# Designing a minibinder against a putative restriction endonuclease

An exposed strand edge needs hydrogen-bond partners, while a patch of nonpolar side chains needs shelter from water. This site on a putative restriction endonuclease from Thermoflexibacter ruber presents both, with charged residues around the rim, and a 65-residue minibinder must fit them together. All structures and binding effects described here are computed, not measured.

Target sequence: MHYRDEFSVLPQLSLELSGEKIIPDISIFPLMEYNWLFDEVRLTQPPLIVIEILSPKQSIDDLTDKISIYLNSGVKSYWVVIPTFKTIHIIYGNKQTATFLSGKIKDPATGVEIDMDEIFR

Starting binder: MKITVRERDYRDADGREWVDVEFTADFERDGEPRTAVVRYAVEKNVLIARYVRPFARIAIENYAR

Structure prediction before any mutation:
Amino acid sequence: MHYRDEFSVLPQLSLELSGEKIIPDISIFPLMEYNWLFDEVRLTQPPLIVIEILSPKQSIDDLTDKISIYLNSGVKSYWVVIPTFKTIHIIYGNKQTATFLSGKIKDPATGVEIDMDEIFR
Amino acid sequence: MKITVRERDYRDADGREWVDVEFTADFERDGEPRTAVVRYAVEKNVLIARYVRPFARIAIENYAR
């Protein structure tokens, strides 16, 4: 018996969510059967987690304007990473927000556990 | 659990440099050995490249836990 599971952590993946074309910095899919080449089918399915990292040329509004696009399209958890402050803001559900500053934390929507020192090392 | 990583550098047709990274977790679930894989490719020396690696490791660790 062969037991093999694959996750897809996809940087810069072009997506179509609710008729909107969008390219998140990182998309995470919980796929057991995702062990092949990327195909067009994945471009229309919502990821489990979307992560956007604030760059020097963006404003916070650029990222918060995407909240409804991601959550209404079925993304379970939207992570906004702000490198300057070393913070992670997790937006989920009915636009609930959890903000984390340090330590070992847990995404309320997915249960994913994070050591913030491993992110901002 | 045991996590290993393999990395392979390559150059695309436009001369851009990339790294292909594969995390493999070997663990036990319900008394059976299991293997999980997270694999990605990212262009080197861009902002996102710094963050993909730790998030990929987090994803596989949480799955194998």

The binder's third strand pairs with the target's backbone at Y3, D5 and F7. Its helix lays Y51 and F55 against a nonpolar patch that includes target I51, I53, W79, V81 and I119. Each candidate changes the parent sequence, meaning the best binder so far, and is compared with it.

## P54K

Owing to P54K, the complex is predicted to strengthen. The helix proline only rests against target I119. Lysine keeps that contact and adds hydrogen bonds to the target backbone at E118, I119 and R121. Its ammonium group suits backbone carbonyls, and removing proline may also relax the helix. P54K enters the parent sequence.

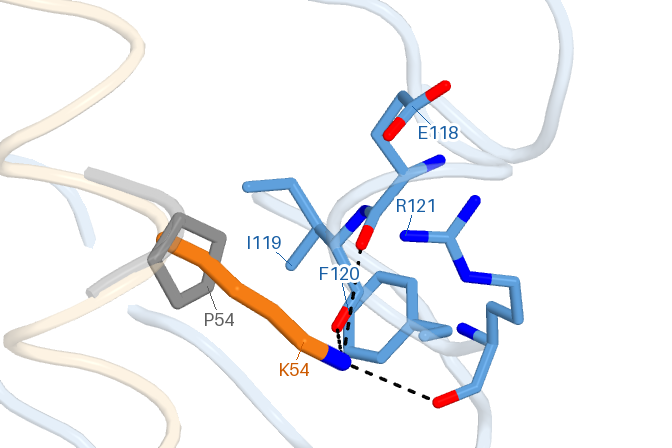
P54K beside target E118, I119, F120 and R121, with the old side chain gray, the new one orange and target residues blue. These views use one predicted model apiece and draw its polar contacts as dashes; the discussion ignores those that don't recur across predictions.

## A41P

Relative to the parent sequence, A41P makes a far poorer predicted binder. This third-strand position goes from grazing target P11 to grazing Q12, and binder L47 loses target S55. Such small differences hardly explain the drop, and the change is set aside.

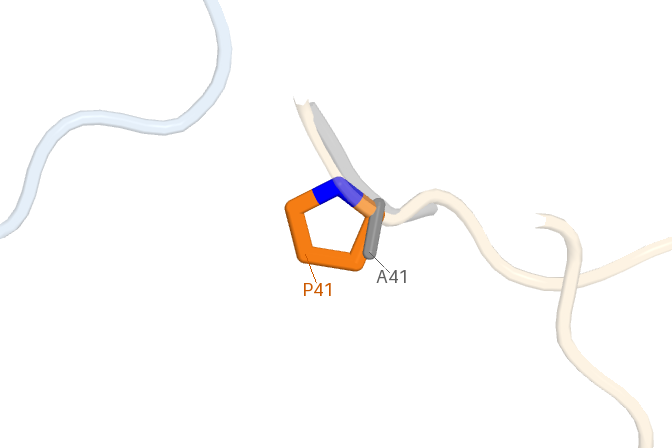
A41P, with the old binder laid onto the new pose and no target residue close enough to draw.

## R16N

Versus the parent sequence, R16N is expected to bind about equally well. Neither side chain makes steady target contact from this spot on the second strand, so losing the charge seems to matter little. R16 stays.

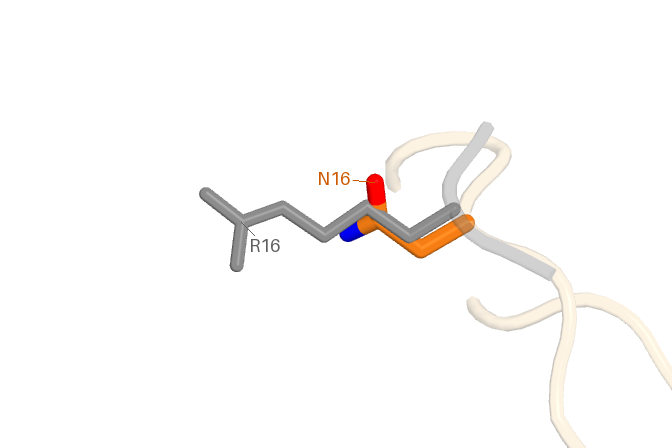
R16N, with no target residue close enough to draw.

## P33I

P33I is likely on par with the parent sequence in the model. Neither residue steadily engages the target from the start of the third strand, and binder A56 loses target V9 at no evident cost. P33 stays.

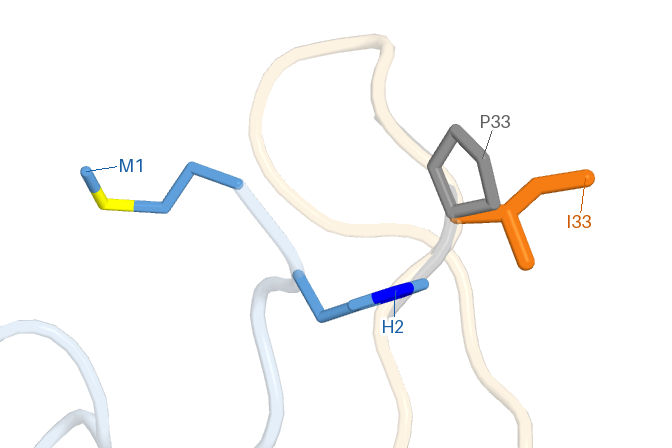
P33I near target M1 and H2.

## I58E

With I58E in place, the binder is predicted to bind far more loosely. The helix isoleucine packs on target I114 and I119. Glutamate keeps I114 and bonds to the D115 backbone, but trades I119 for the acidic E118, while binder K54 loses its bonds to I119 and R121. A negative charge probably suits this nonpolar, acid-bordered spot poorly. I58 stays.

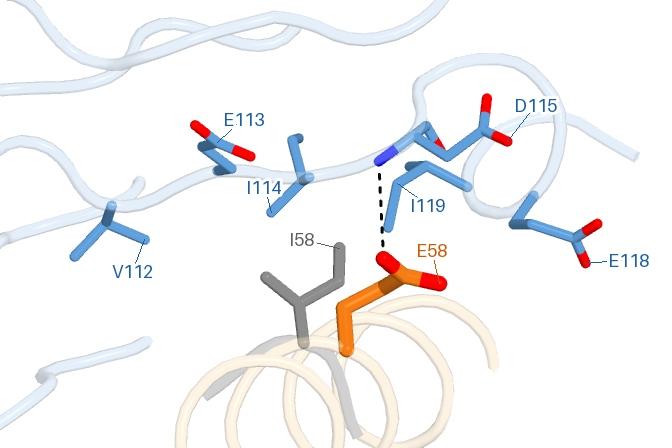
I58E among target V112, E113, I114, D115, E118 and I119.

## I58Y

I58Y weakens the modelled complex. Tyrosine retains target I114 and I119 and adds a hydrogen bond to the D115 backbone, but binder A59 loses target F7. The ring may be too bulky for the helix to sit as before. The parent sequence stands.

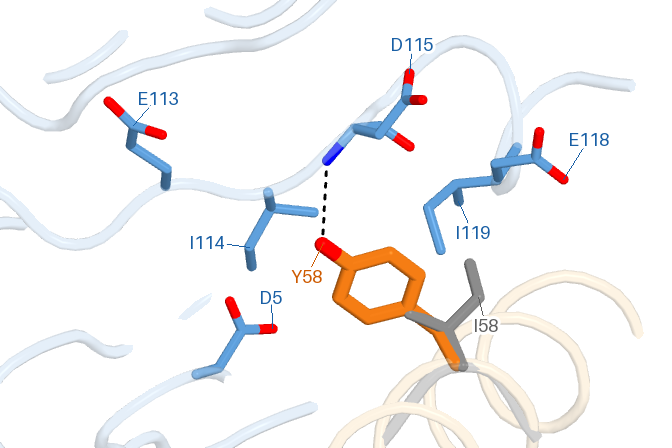
I58Y near target I114, D115, E118 and I119, with the old binder laid onto the new pose.

## Y51I/I58V

Relative to the parent sequence, Y51I/I58V makes a far poorer predicted binder. Y51 spans target I53, P83, I119 and F120, whereas isoleucine picks up I26 but gives up P83 and F120. V58 only brushes target E113 and I114. Both helix side chains shrink, so this candidate cannot separate their effects. Neither is kept.

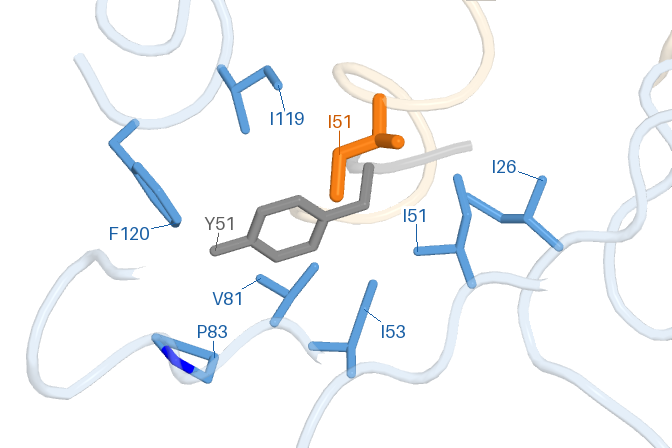
Y51I among target I26, I53, P83, I119 and F120.

## P33D/V42F

P33D/V42F is expected to bind worse than the parent sequence. D33 skims the target's N-terminus. Farther along the third strand, F42 extends valine's contact with target P11 to Q12, but binder Y40 loses P11. The ring may crowd its neighbour, although the aspartate could also contribute. Both are dropped.

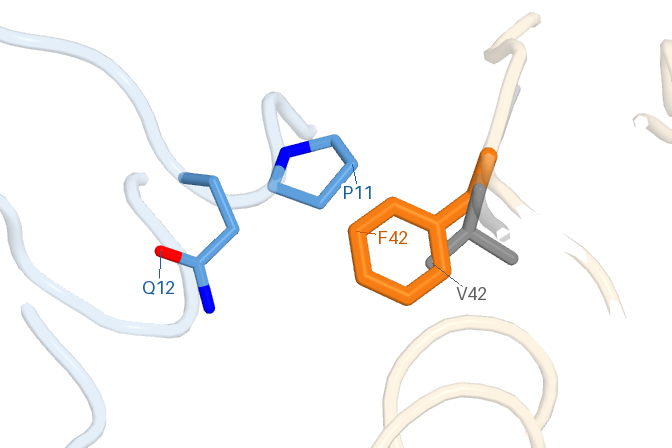
V42F beside target P11 and Q12.

## E22W

E22W likely gives a far poorer binder, according to the prediction. The second-strand glutamate only grazes target R4, and tryptophan finds no steady partner. Yet the whole pose shifts: binder R34 and V37 lose their bonds to target D5, and V38 leaves F7. The local contacts do not explain this movement. E22 stays.

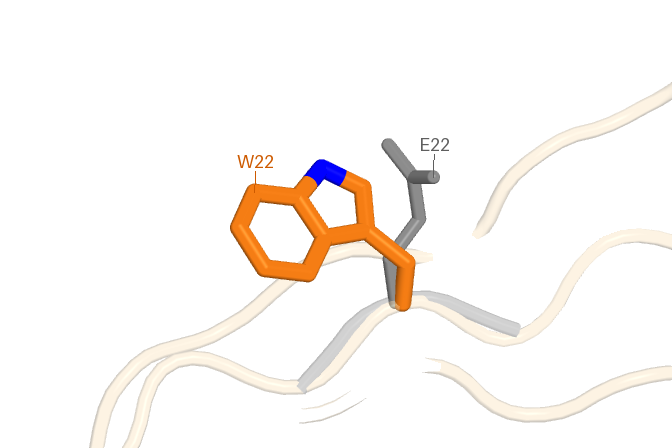
E22W, with the old binder laid onto the new pose and no target residue close enough to draw.

## A59L

With A59L, the binder is predicted to hold the target more loosely. Both residues pack from the helix onto target F7, so the contacts offer no clear cause, though room may be limited here. A59 stays.

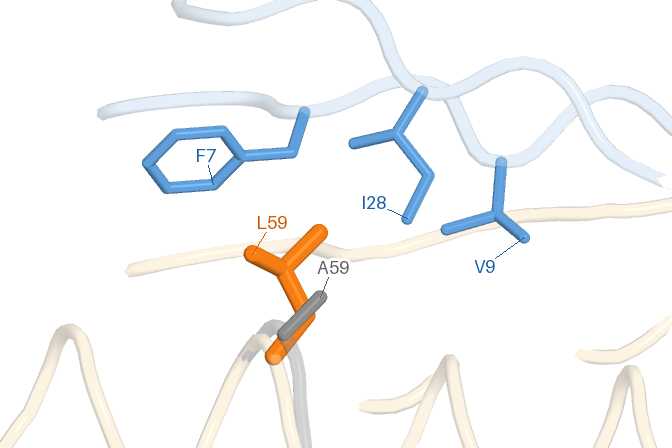
A59L near target F7, V9 and I28.

## Y51I/F55L

Owing to Y51I/F55L, the modelled complex weakens. Binder I51 again misses target P83 and F120. F55 reaches target I26, I51, W79, V81 and I119, whereas L55 lands on F7, V9, I28 and I114. The pose shifts, breaking strand pairing at target D5. The two rings probably help seat the helix, and both stay.

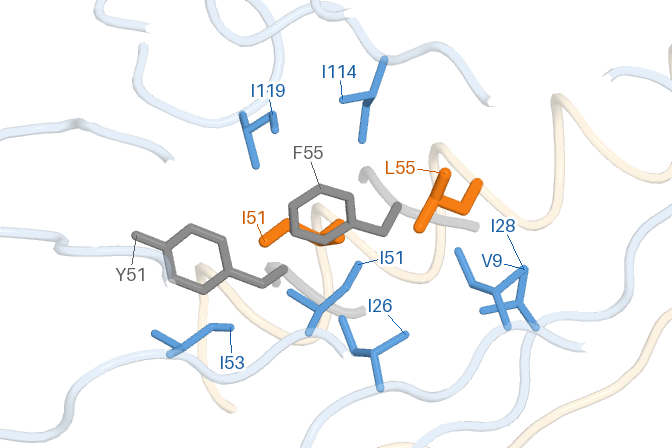
F55L and Y51I among target V9, I26, I28, I51, I53, I114 and I119.

## R34F/K54Y

Relative to the parent sequence, R34F/K54Y makes a far poorer predicted binder. No reliable pose emerges, so new contacts cannot be read. The changes remove R34's salt bridge with target D5 and the lysine that bonds to the target's C-terminal backbone. Either loss could matter, and neither change is kept.

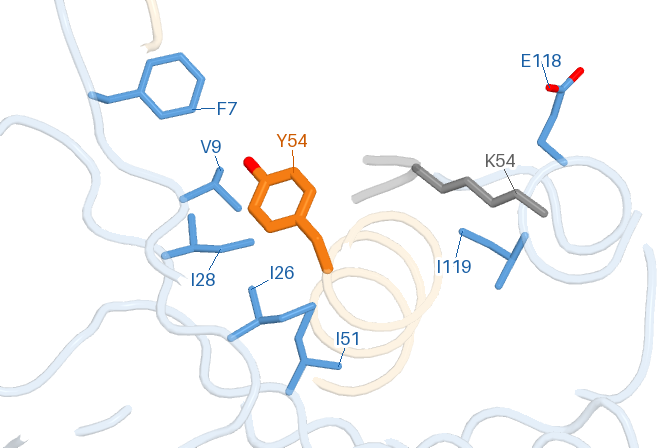
K54Y near target E118 and I119, with the variant laid onto the earlier design's pose.

## V46T/I48V

Versus the parent sequence, V46T/I48V is expected to bind better. Loop position 46 has no steady target contact before or after. In the helix, V48 keeps target Q12 and D25 but releases I53, and binder K54 loses its bond to R121. The contacts do not explain the gain, nor can either change claim it alone. Both enter the parent sequence.

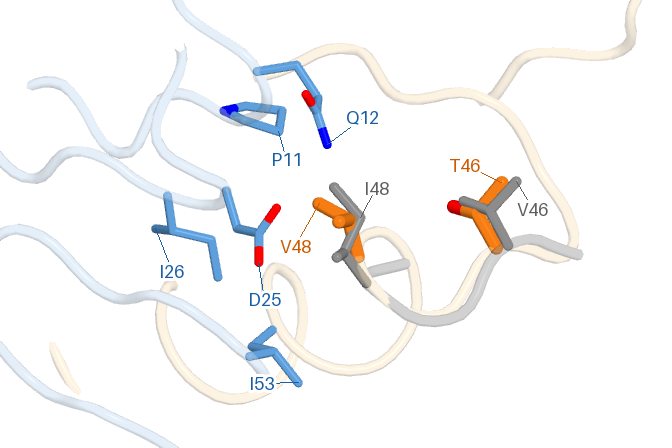
I48V and V46T near target P11, Q12, D25, I26 and I53.

## R34Q/A56S

R34Q/A56S is likely poorer than the parent sequence in the model. Neutral glutamine gives up the salt bridge with target D5, and serine only brushes target V9, where the helix alanine packs. Lost charge pairing and a hydroxyl beside a nonpolar group are both plausible costs. Both changes are dropped.

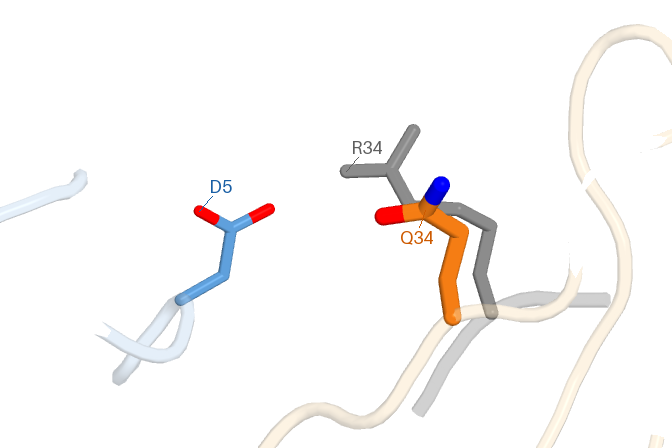
R34Q near target D5.

## K54M

With K54M, the binder is predicted to bind more loosely. Methionine still packs on target I119 but cannot replace lysine's hydrogen bond to the E118 backbone. This suggests that lysine's charged tip matters, beyond simply replacing the original proline. K54 stays.

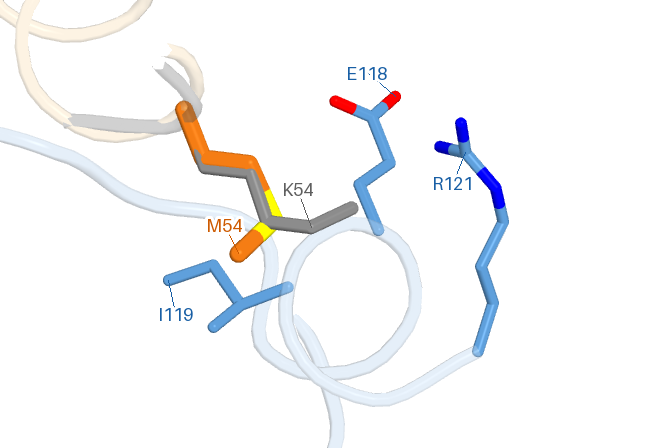
K54M beside target E118, I119 and R121.

## A59K/Y63L

Owing to A59K/Y63L, the modelled complex weakens greatly. K59 leaves target F7 for V9 and I28, bringing a charge to nonpolar surroundings. Late in the helix, leucine loses Y63's hydrogen bond to target D5 and its packing on D5 and F7. Either could be responsible, and neither is kept.

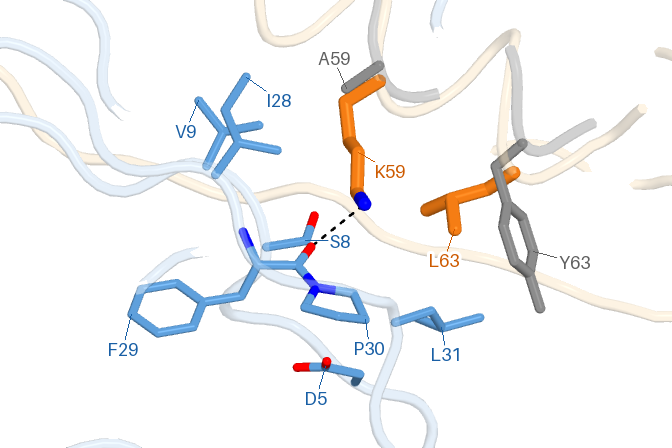
A59K and Y63L near target D5, V9, I28 and L31.

## V38I

V38I makes a binder predicted to be about equivalent to the parent sequence. Both β-branched side chains suit a strand and pack on target F7 and V9, so the extra methylene apparently adds little. V38 stays.

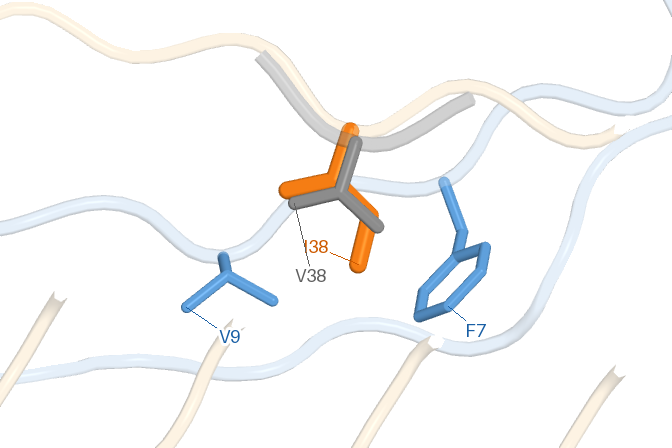
V38I against target F7 and V9.

## A41P/I58V

Versus the parent sequence, A41P/I58V is expected to bind better. P41 grazes target P11, as alanine does, while V58 replaces firm packing on I114 and I119 with light contact. Binder K54 regains the target's R121 backbone, and R65 packs on E113.

Each change appeared in a far poorer candidate earlier, before V46T/I48V entered the parent sequence. Their effects therefore seem to depend on context, and neither earns sole credit. Both are carried forward.

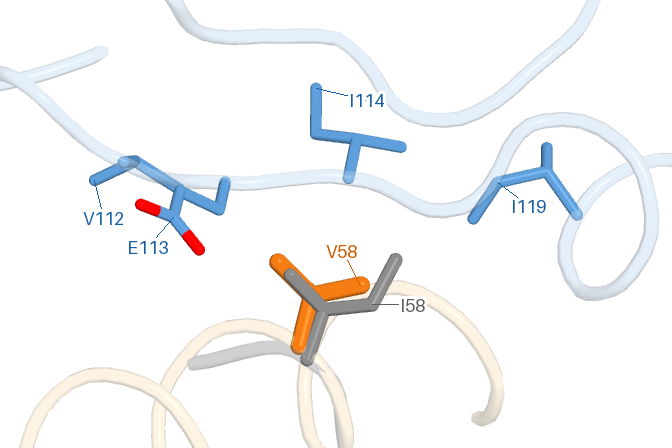
I58V near target V112, E113, I114 and I119.

## V48I/F55Y

V48I/F55Y likely gives a far poorer binder, with no dependable pose predicted. V48 packs on target P11, Q12 and D25, and F55 on I51, W79, V81 and I119. Earlier parent sequences accommodate I48, so suspicion falls on burying tyrosine's hydroxyl, though this is not tested alone. Neither change is kept.

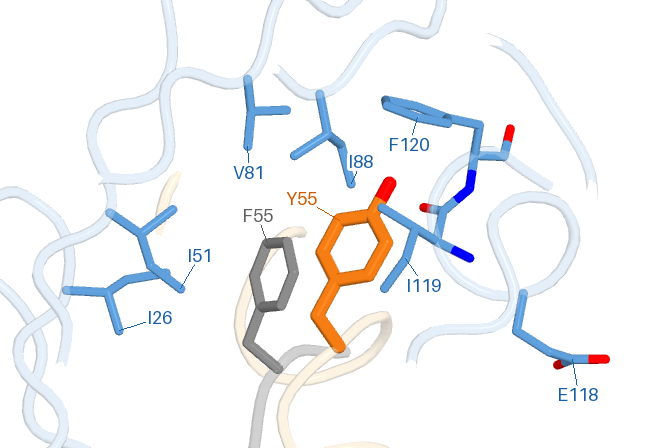
F55Y near target I26, I51, V81 and I119, with the variant laid onto the earlier design's pose.

## The resulting binder

The best design carries A41P/V46T/I48V/P54K/I58V. It is predicted to bind far better than the starting binder, with a confidently modelled interface.

Final binder: MKITVRERDYRDADGREWVDVEFTADFERDGEPRTAVVRYPVEKNTLVARYVRKFARVAIENYAR

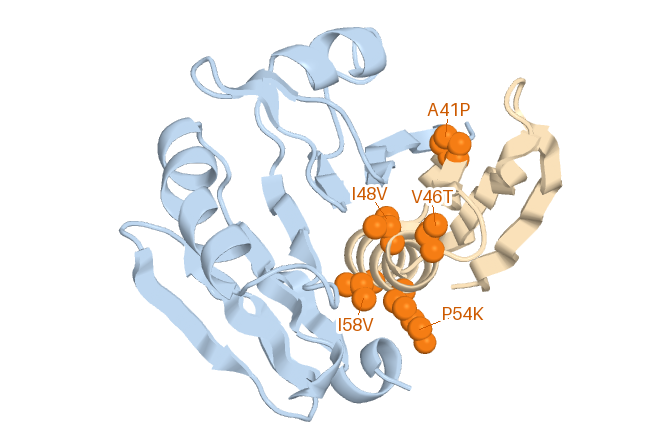
The whole final complex, with the target pale blue, the binder pale orange and side chains that differ from the start as orange spheres.

## What this target wants from a binder

The predictions favor a strand paired to the target's edge through binder T35 and V37, with valine or isoleucine at 38 covering target F7 and V9. Binder R34 and Y63 supply target D5 with a positive charge and a hydrogen-bond donor.

On the helix, they favor aromatic Y51 and F55 in the nonpolar patch, and lysine at 54 to reach the target's C-terminal backbone. Small nonpolar residues suit binder positions 48, 56, 58 and 59, although V48 and V58 help only as parts of pairs, as do T46 and P41.

The predictions disfavor acid or a large ring at binder position 58, added bulk at 59, tryptophan at 22 and, less certainly, a hydroxyl at 55. Extra contacts alone do not reliably improve modelled binding, so each change is best judged within the sequence that will carry it.